# Reading a protease surface around one phenylalanine

What can a binder do with a phenylalanine that sits at the end of a helix, with an acid just before it and a histidine and another acid just after? That ring is the most distinctive feature of this site on the hydrogenase maturation protease from Burkholderiales, a member of a family that trims hydrogenase precursors during their maturation.

Target sequence: MIAPTLIIGYGNPSRGDDALGPMAVEAIGKLAASRPEWGEVEVVTDFQLQIEFVTDLAGRERIVFIDAAASGIGPFSFAPLLPKQDASFTTHALSPATLLAVYRDFHDEDAPPAFLLGIRGYDFDLGIPLSPQAESNLSAAIGMIEDWLSGSKGPASVENQKK

Starting binder, a minibinder of 87 residues: GLTSLARGALRLDRHFPPFQEDPGLQRAKARLERRSERARSLEERLRAFDRFGEEAERVAASEDAREFALRLVIVFFRAAEKEAREQ

Predicted complex (target, then binder):
């Protein structure tokens, strides 16, 4: 009943490269239809993370948050995410790490394994299209996610995740 | 269970100081806690959270605190809905 993979991409598609999260999620959702080896994948998109998304995290084998990154060197970063209490949390600035801390308090247990995919963007002005370099970074990030979901790239030693 | 979910929702104010520091909302939360602990059914508990949401609309001192209070209600309703579907 519950898809083992949950992917949440967020950002404002009307603000240039802030569309990276939603666009990545849309692309991954389409690819999943032809990739039964990924298992079931549920995709969620919104302008920003909402605290009620905590109810979507339960029962997953893996969770990926996708956002535009305004800085950084590479085309993207992809790393495990740990819970973190953010003293400056607002209804307009919820981070995925804080959502994991909220999950812990709400459910009295740690969230499932979660990861943050930050895709490097450059121009976030209202009304502009995705920049050419952000398009390139998006393609690179999607390629990495395909390999990661397929299990053909990255650490072949996934035995550490078994208890 | 549903008691755990209600208690979980009520713990979330520690993540949001404007709500935690709002006396009107804290009084409304205290009433919600009492009603929720006395509830004998999911429906009674849902009504308790619904009343809290209505009260929060009236008493919140800031828009941010009001919005968080309403999100707290949404969290519980979504969790309760998922629990009910499994039954």
């Amino acid at each position: 009943m519950i898809a083992p993979t949950l992917i949440i991409g967020y950002g404002n598609p009307s603000r240039g490269d802030d569309a990276l999260g939603p666009m990545a999620v849309e692309a991954i959702g389409k690819l999943a239809a032809s990739r039964p080896e990924w298992g079931e994948v549920e995709v969620v998109t919104d302008f920003q993370l909402q605290i009620e998304f905590v109810t979507d995290l339960a029962g997953r084998e893996r969770i990926v948050f996708i956002d535009a990154a305004a800085s950084g060197i590479g085309p993207f970063s992809f790393a495990p995410l740990l819970p973190k209490q953010d003293a400056s949390f607002t209804t307009h600035a919820l981070s995925p790490a804080t959502l994991l801390a909220v999950y812990r308090d709400f459910h009295d247990e740690d969230a499932p394994p979660a990861f943050l995919l930050g895709i490097r963007g450059y121009d976030f002005d209202l009304g502009i299209p995705l920049s050419p370099q952000a398009e390139s970074n998006l393609s690179a990030a999607i390629g990495m996610i395909e390999d990661w979901l397929s299990g053909s790239k990255g650490p072949a030693s996934v035995e550490n995740q078994k208890k | 269970g549903l008691t755990s979910l209600a208690r979980g929702a009520l713990r979330l104010d520690r993540h949001f100081p404007p709500f935690q520091e709002d006396p009107g909302l804290q009084r409304a939360k205290a009433r919600l806690e009492r009603r929720s602990e006395r509830a004998r059914s999911l429906e009674e508990r849902l009504r308790a959270f619904d009343r809290f949401g209505e009260e929060a609309e009236r008493v919140a001192a800031s828009e941010d605190a009001r919005e968080f209070a309403l999100r707290l209600v949404i969290v519980f309703f979504r969790a309760a809905e998922k629990e009910a579907r499994e039954q």

The phenylalanine is the target's F106, between D105 and H107. Around it lie a second helix, from I51 to D56, and a loop, from A87 to T91. The binder covers them with two helices, its first (L5 to H15) and its fifth (E67 to K82). Everything said here about shape and binding comes from a structure prediction model, not from experiment, and real binding may differ.

## L12->Y

What happens when binder L12, on helix 1, becomes a tyrosine? The variant is predicted to bind much worse than the start, which stays the incumbent. L12 packs against the target's V102 and F106. With Y12 the model gives no reliable placement, so no new contacts can be read. The larger, partly polar side chain probably doesn't fit where leucine did.

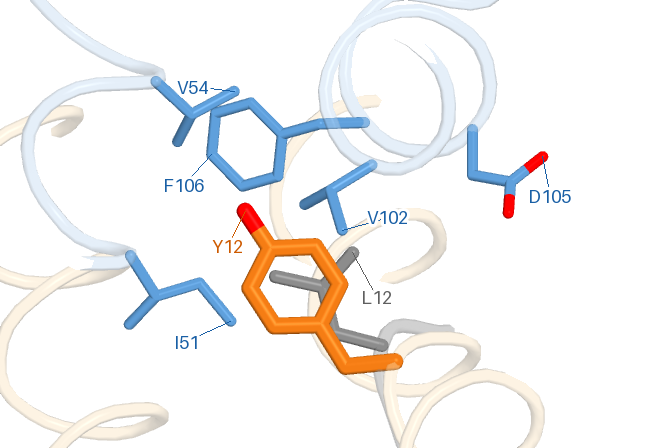
Binder L12->Y, with the old side chain in gray, the new one in orange and target residues including V102 and F106 in blue. Dashes in these pictures mark polar contacts in a single prediction; the description keeps to bonds found in a majority of the models.

## D64->N and A79->W

Can helix 5 take an asparagine at D64 and a tryptophan at A79 together? The predicted effect is strongly negative, and the start remains the incumbent. W79 does gain surface, touching the target's T55, A58, F106 and H107 where A79 meets only F106. Yet binder R11 loses its hydrogen bond to the backbone of F106, and H15 loses one to Q85. Perhaps the bulky ring disturbs the fit of helix 1, though N64 changes too and the pair can't be separated.

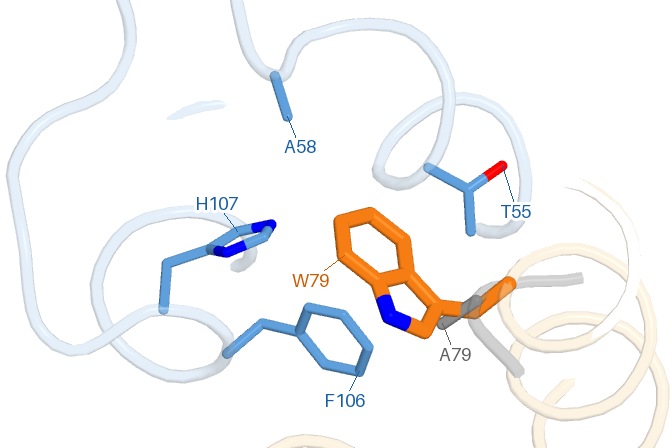
Binder A79->W beside target residues T55, A58, F106 and H107.

## H15->N and A79->V

What if H15, at the end of helix 1, becomes asparagine while A79 becomes valine? The modelled interface deteriorates badly, and the incumbent is unchanged. H15 hydrogen-bonds to the target's Q85 and D105 and packs on F89, A101 and V102. Neither new side chain is placed reliably. Asparagine is smaller and not aromatic, which may cost packing, but the valine could be equally to blame.

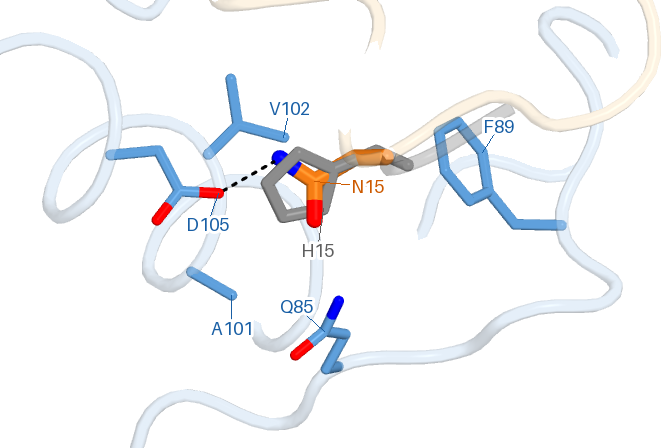
Binder H15->N near target residues Q85, F89, A101, V102 and D105.

## R14->N and A79->F

Does the site accept a neutral asparagine at R14 along with a phenylalanine at A79? This variant is computed to be highly unfavorable, so the start stays in place. R14, on helix 1, forms a salt bridge with the target's D105, and asparagine has no charge with which to keep it. The model offers no dependable pose, leaving the share of each substitution unknown.

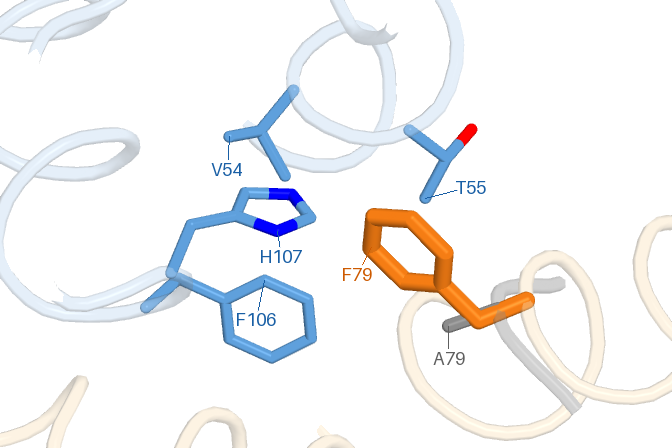
Binder A79->F near target residues V54, T55, F106 and H107.

## R11->E

What does reversing the charge at R11 do? The variant is predicted to bind worse than the incumbent, which is kept. The R11 side chain hydrogen-bonds to the backbone of the target's D105 and F106. E11 holds no lasting contact, and R14 nearby no longer packs on D105. An acid placed close to D105 and D108 is likely to be repelled.

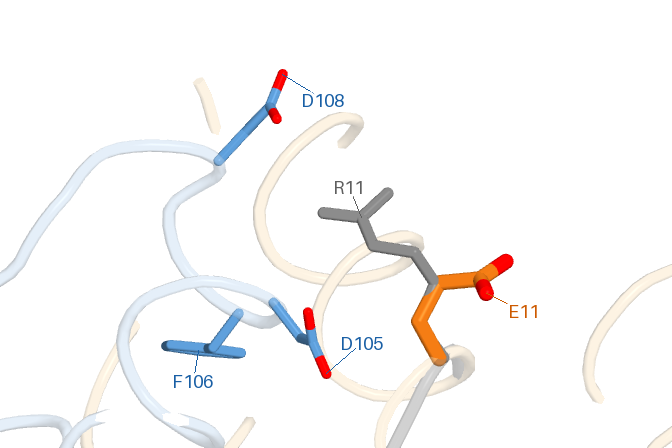
Binder R11->E near target residues D105, F106 and D108.

## K82->E

And a charge reversal at the far end of the interface, at K82 on helix 5? Here too the predicted effect is negative, and the incumbent holds. K82 packs on the target's T55 and forms a salt bridge with D56; E82 keeps neither. Like charges facing each other, glutamate against D56, offer a simple explanation.

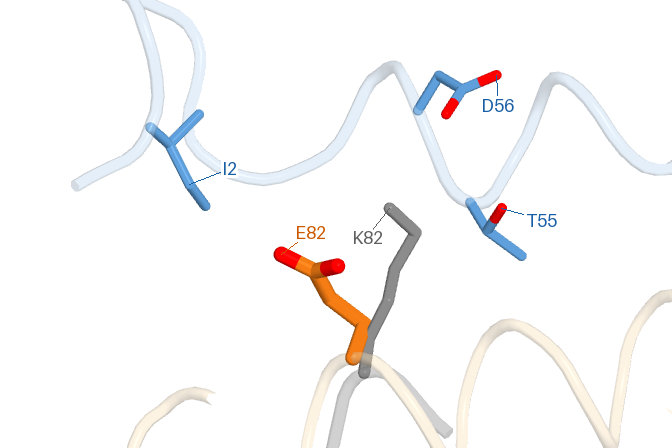
Binder K82->E near target residues I2, T55 and D56.

## R11->K and R14->I

Suppose R11 keeps its positive charge as lysine, while R14 becomes isoleucine. The modelled interface deteriorates, and the start remains the incumbent. K11 still hydrogen-bonds to the backbone of D105 and adds a salt bridge with the target's D108, but loses the bond to the backbone of F106. I14 only grazes D105. An uncharged side chain can't replace the salt bridge there, which may outweigh what K11 gains.

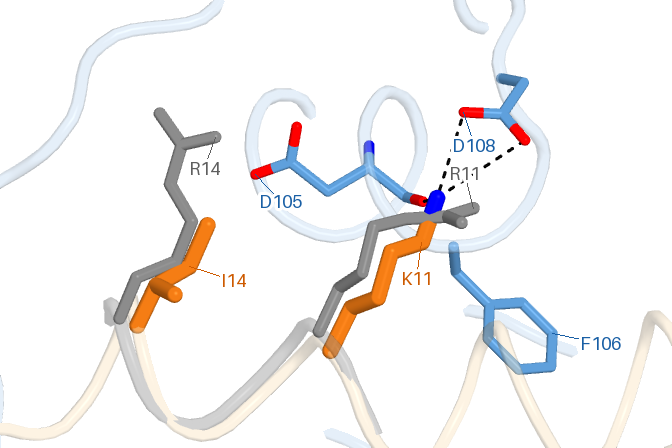
Binder R11->K and R14->I near target residues D105, F106 and D108.

## E67->D and R78->S

How much depends on the long side chain of R78, if it is cut to serine while E67 is shortened to aspartate? The pair is computed to be unfavorable, and the incumbent stays. R78, on helix 5, hydrogen-bonds to T55 and the backbone of E52, and pairs with D56. S78 keeps only T55. D67 has little left of the packing on T91. Serine's short, neutral side chain probably accounts for the lost salt bridge, although the two substitutions are not tested apart.

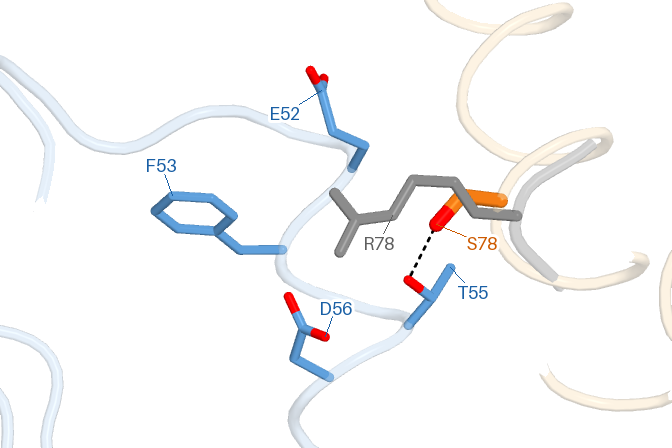
Binder R78->S near target residues E52, F53, T55 and D56.

## R14->T and V75->W

Is there room for a tryptophan at V75, with threonine at R14? The variant is predicted to bind far worse, and the incumbent is untouched. V75 sits mid-helix 5, packed against the target's I51, E52 and F106. Neither new residue has a trustworthy position. Tryptophan is much larger than valine and may simply crowd this contact, but threonine also removes the charge facing D105.

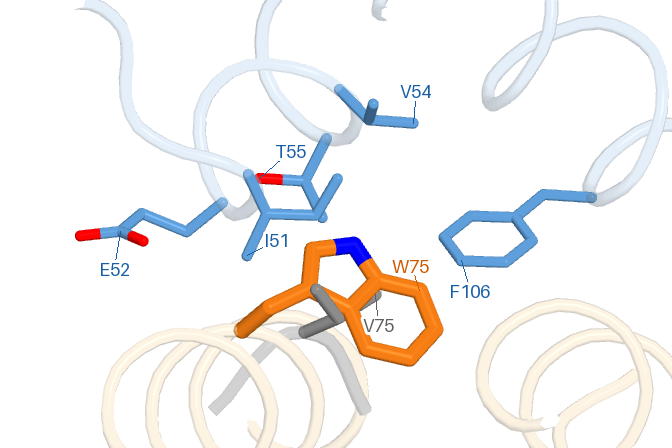
Binder V75->W near target residues I51, E52, V54, T55 and F106.

## G8->F and A9->F

Could two phenylalanines on helix 1, at G8 and A9, catch more of the target's F106? They are predicted to make binding worse, and the start is retained. F8 does pack on V102, D105 and F106, while F9 finds no stable partner. Meanwhile L12 loses its packing on F106, and R11 its hydrogen bond to that residue's backbone. The added bulk seems to displace contacts already present.

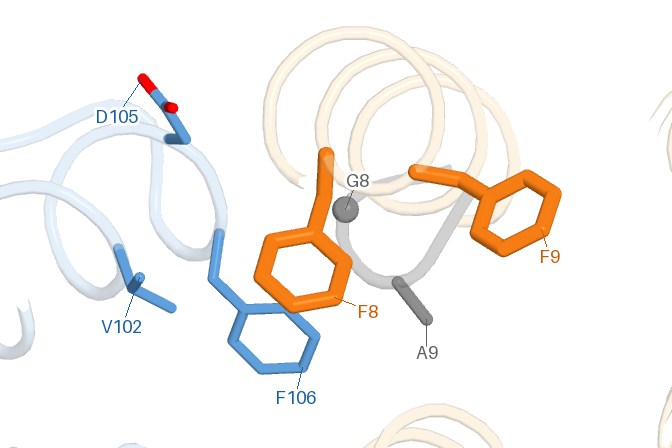
Binder G8->F and A9->F near target residues V102, D105 and F106.

## H15->F and G24->A

What if H15 becomes phenylalanine, and G24, away from the interface on helix 3, becomes alanine? The modelled interface improves, and this variant becomes the incumbent. F15 gives up the hydrogen bonds to Q85 and D105 but packs on the target's A101, V102 and D105. A nonpolar ring may suit the alanine and valine better than histidine does. A24 touches nothing on the target, and its share is unknown.

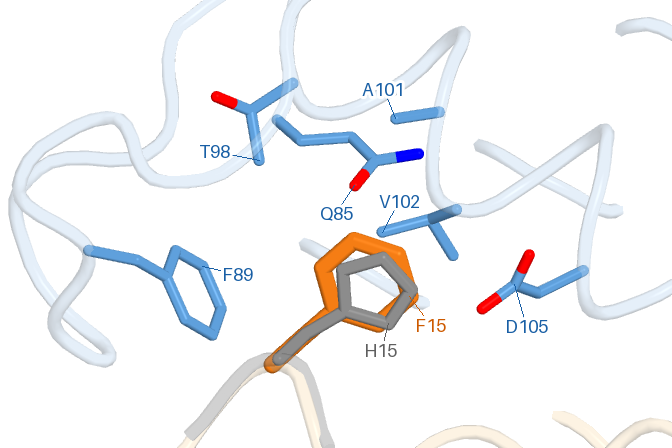
Binder H15->F near target residues Q85, F89, T98, A101, V102 and D105.

## A79->M

With F15 and A24 in place, does a methionine at A79 help? Tested alone, it is predicted to bind worse, so the incumbent stays. M79 reaches T55 as well as F106, and F15 gains contacts with A87 and F89. Against that, L5 loses its packing on F106, and L12 its packing on V102 and D105. The longer side chain probably takes space that helix 1 needs.

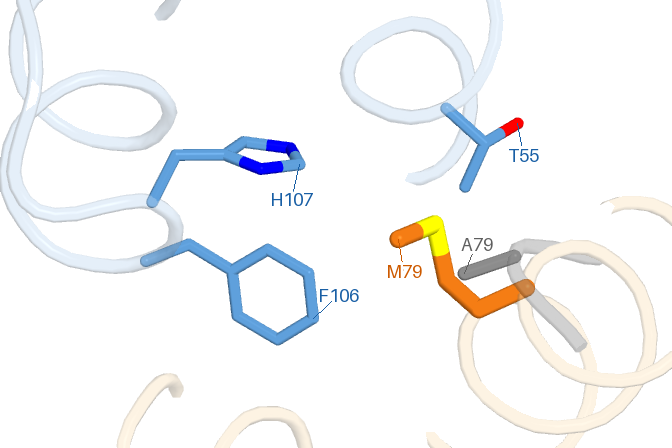
Binder A79->M near target residues T55, F106 and H107.

## G1->P and R45->Y

Can substitutions that never meet the target matter, such as proline at G1 and tyrosine at R45? The predicted effect is positive, and the variant is the new incumbent. Neither position, in the first loop or on helix 4, touches the target before or after. The contacts don't explain the gain, nor show which substitution brings it.

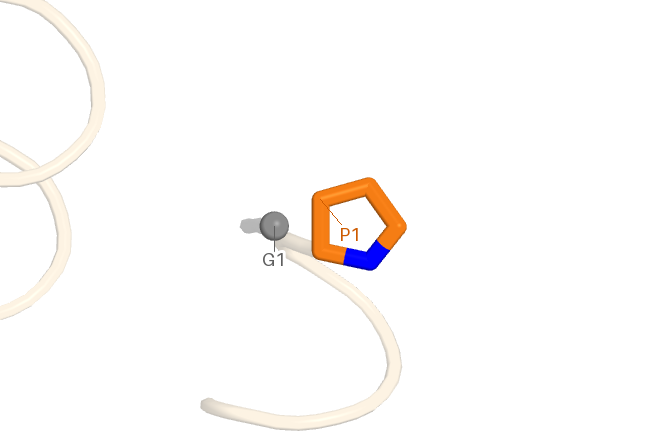
Binder G1->P, with no target residue close enough to be drawn.

## P17->L and A79->G

What follows from taking away side chain at A79, with glycine, while P17 becomes leucine? The modelled interface deteriorates sharply, and the incumbent is kept. G79 loses the packing on F106, and L17 has no steady contact. R11 gains a salt bridge with D108 but loses its hydrogen bond to the backbone of F106. Glycine has no side chain to pack and tends to loosen helices, a possible cause that the leucine leaves unproven.

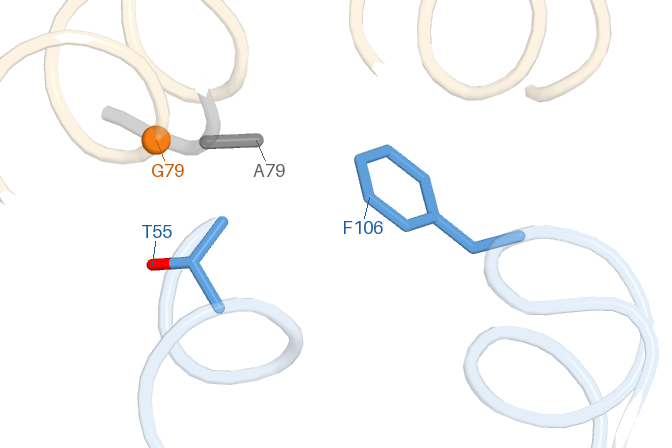
Binder A79->G near target residues T55 and F106.

## A9->E and F15->M

Would methionine serve at F15 as well as the ring does, with glutamate at A9? The combination is predicted to bind much worse, and the incumbent remains. Its pose is too uncertain to read. Methionine is nonpolar but not aromatic, while glutamate brings a negative charge near F106; either could be responsible.

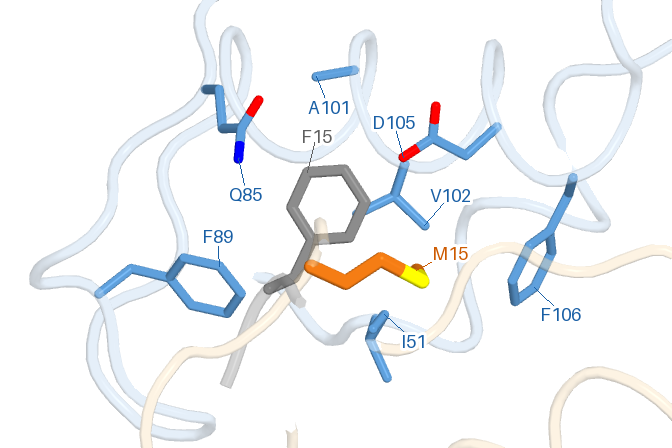
Binder F15->M near target residues including F89, A101, V102 and D105.

## L12->Y and R14->H

Does tyrosine at L12 fare differently in the newer background, joined by histidine at R14? It is computed to be highly unfavorable, and the incumbent stands. No reliable pose emerges. L12->Y alone has the same large penalty in the starting design, so tyrosine's size and polarity are again suspects, while histidine probably pairs less strongly with D105 than arginine does.

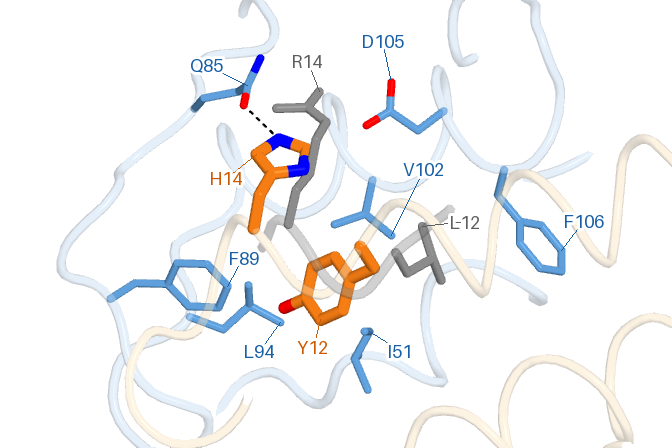
Binder L12->Y and R14->H near target residues including V102, D105 and F106.

## L5->A and R78->Y

Can tyrosine stand in for R78 while L5, early on helix 1, shrinks to alanine? The variant is predicted to bind far worse, leaving the incumbent as it was. Y78 packs on E52, T55 and D56 and hydrogen-bonds to D56, but has no charge for a salt bridge. A5 scarcely reaches F106. Lost charge and lost nonpolar surface are both plausible reasons.

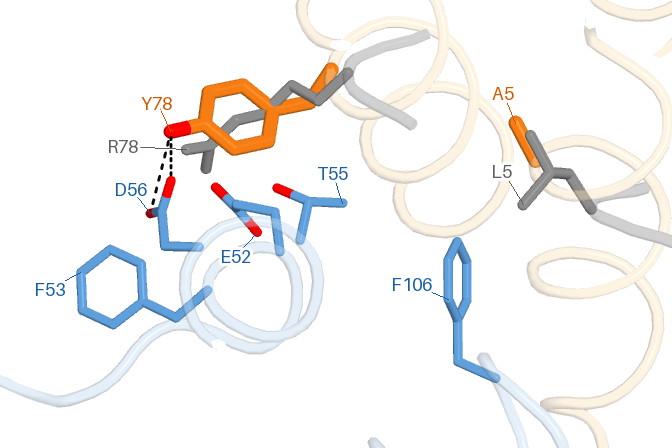
Binder R78->Y and L5->A near target residues E52, F53, T55, D56 and F106.

## F16->H

What does histidine do at F16, in the loop after helix 1? This single substitution is predicted to bind better, and it becomes the incumbent. F16 packs on the target's F89, T90 and T91. H16 keeps T90 and hydrogen-bonds to the backbone of F89, while D64 now hydrogen-bonds to the backbone of T91. A polar ring may suit this loop better than a purely nonpolar one.

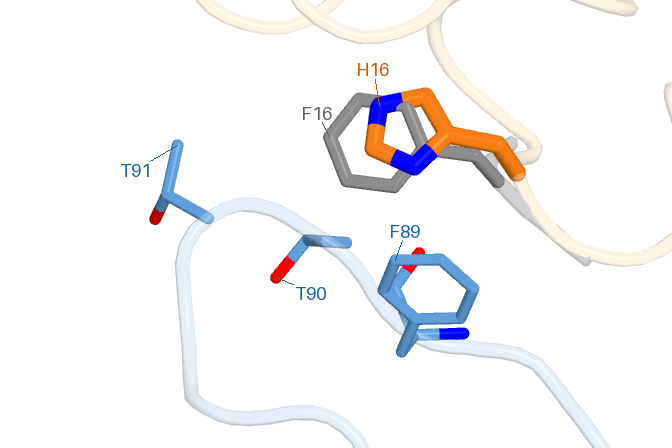
Binder F16->H near target residues F89, T90 and T91.

The F16->H variant is the overall best. It also carries H15->F, G24->A, G1->P and R45->Y, and is predicted to bind far better than the start, with a confidently modelled interface.

Final binder sequence: PLTSLARGALRLDRFHPPFQEDPALQRAKARLERRSERARSLEEYLRAFDRFGEEAERVAASEDAREFALRLVIVFFRAAEKEAREQ

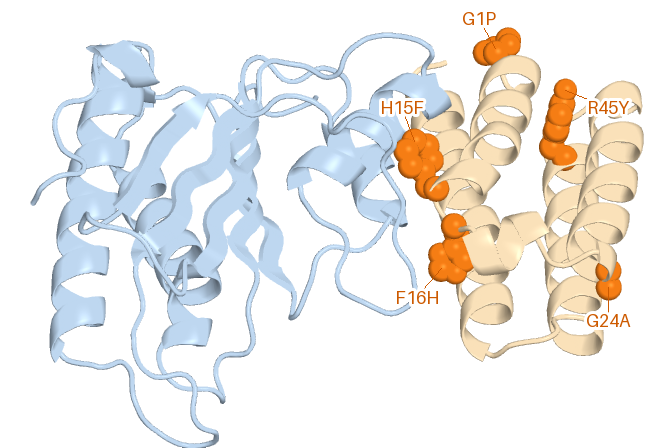
The whole final complex, with the target in pale blue, the binder in pale orange and the side chains that differ from the start as orange spheres.

## What this target wants from a binder

Around F106, the predictions favor modest nonpolar side chains: L5, L12, V75 and A79. Tyrosine at position 12 fails both alone and in company. At position 79, methionine loses on its own, and glycine, valine, phenylalanine and tryptophan all lose alongside other substitutions, so alanine is the safest choice. Alanine at 5 and tryptophan at 75 also lose, but only in pairs.

Facing the acids, they favor positive charge. R11 and K82 each suffer when reversed to glutamate. R14 beside D105, and R78 among E52, T55 and D56, lose with every replacement tried, though always with a second change present.

Near A101 and V102, phenylalanine at 15 is the favored choice, with some doubt because G24->A came with it. By the loop from F89 to T91, histidine at 16 has clearer support, having been tested alone. What the predictions advise against is acid next to D105 or D56, and extra bulk where the helices already fit closely. The gain from G1->P and R45->Y is a reminder that contacts don't account for everything.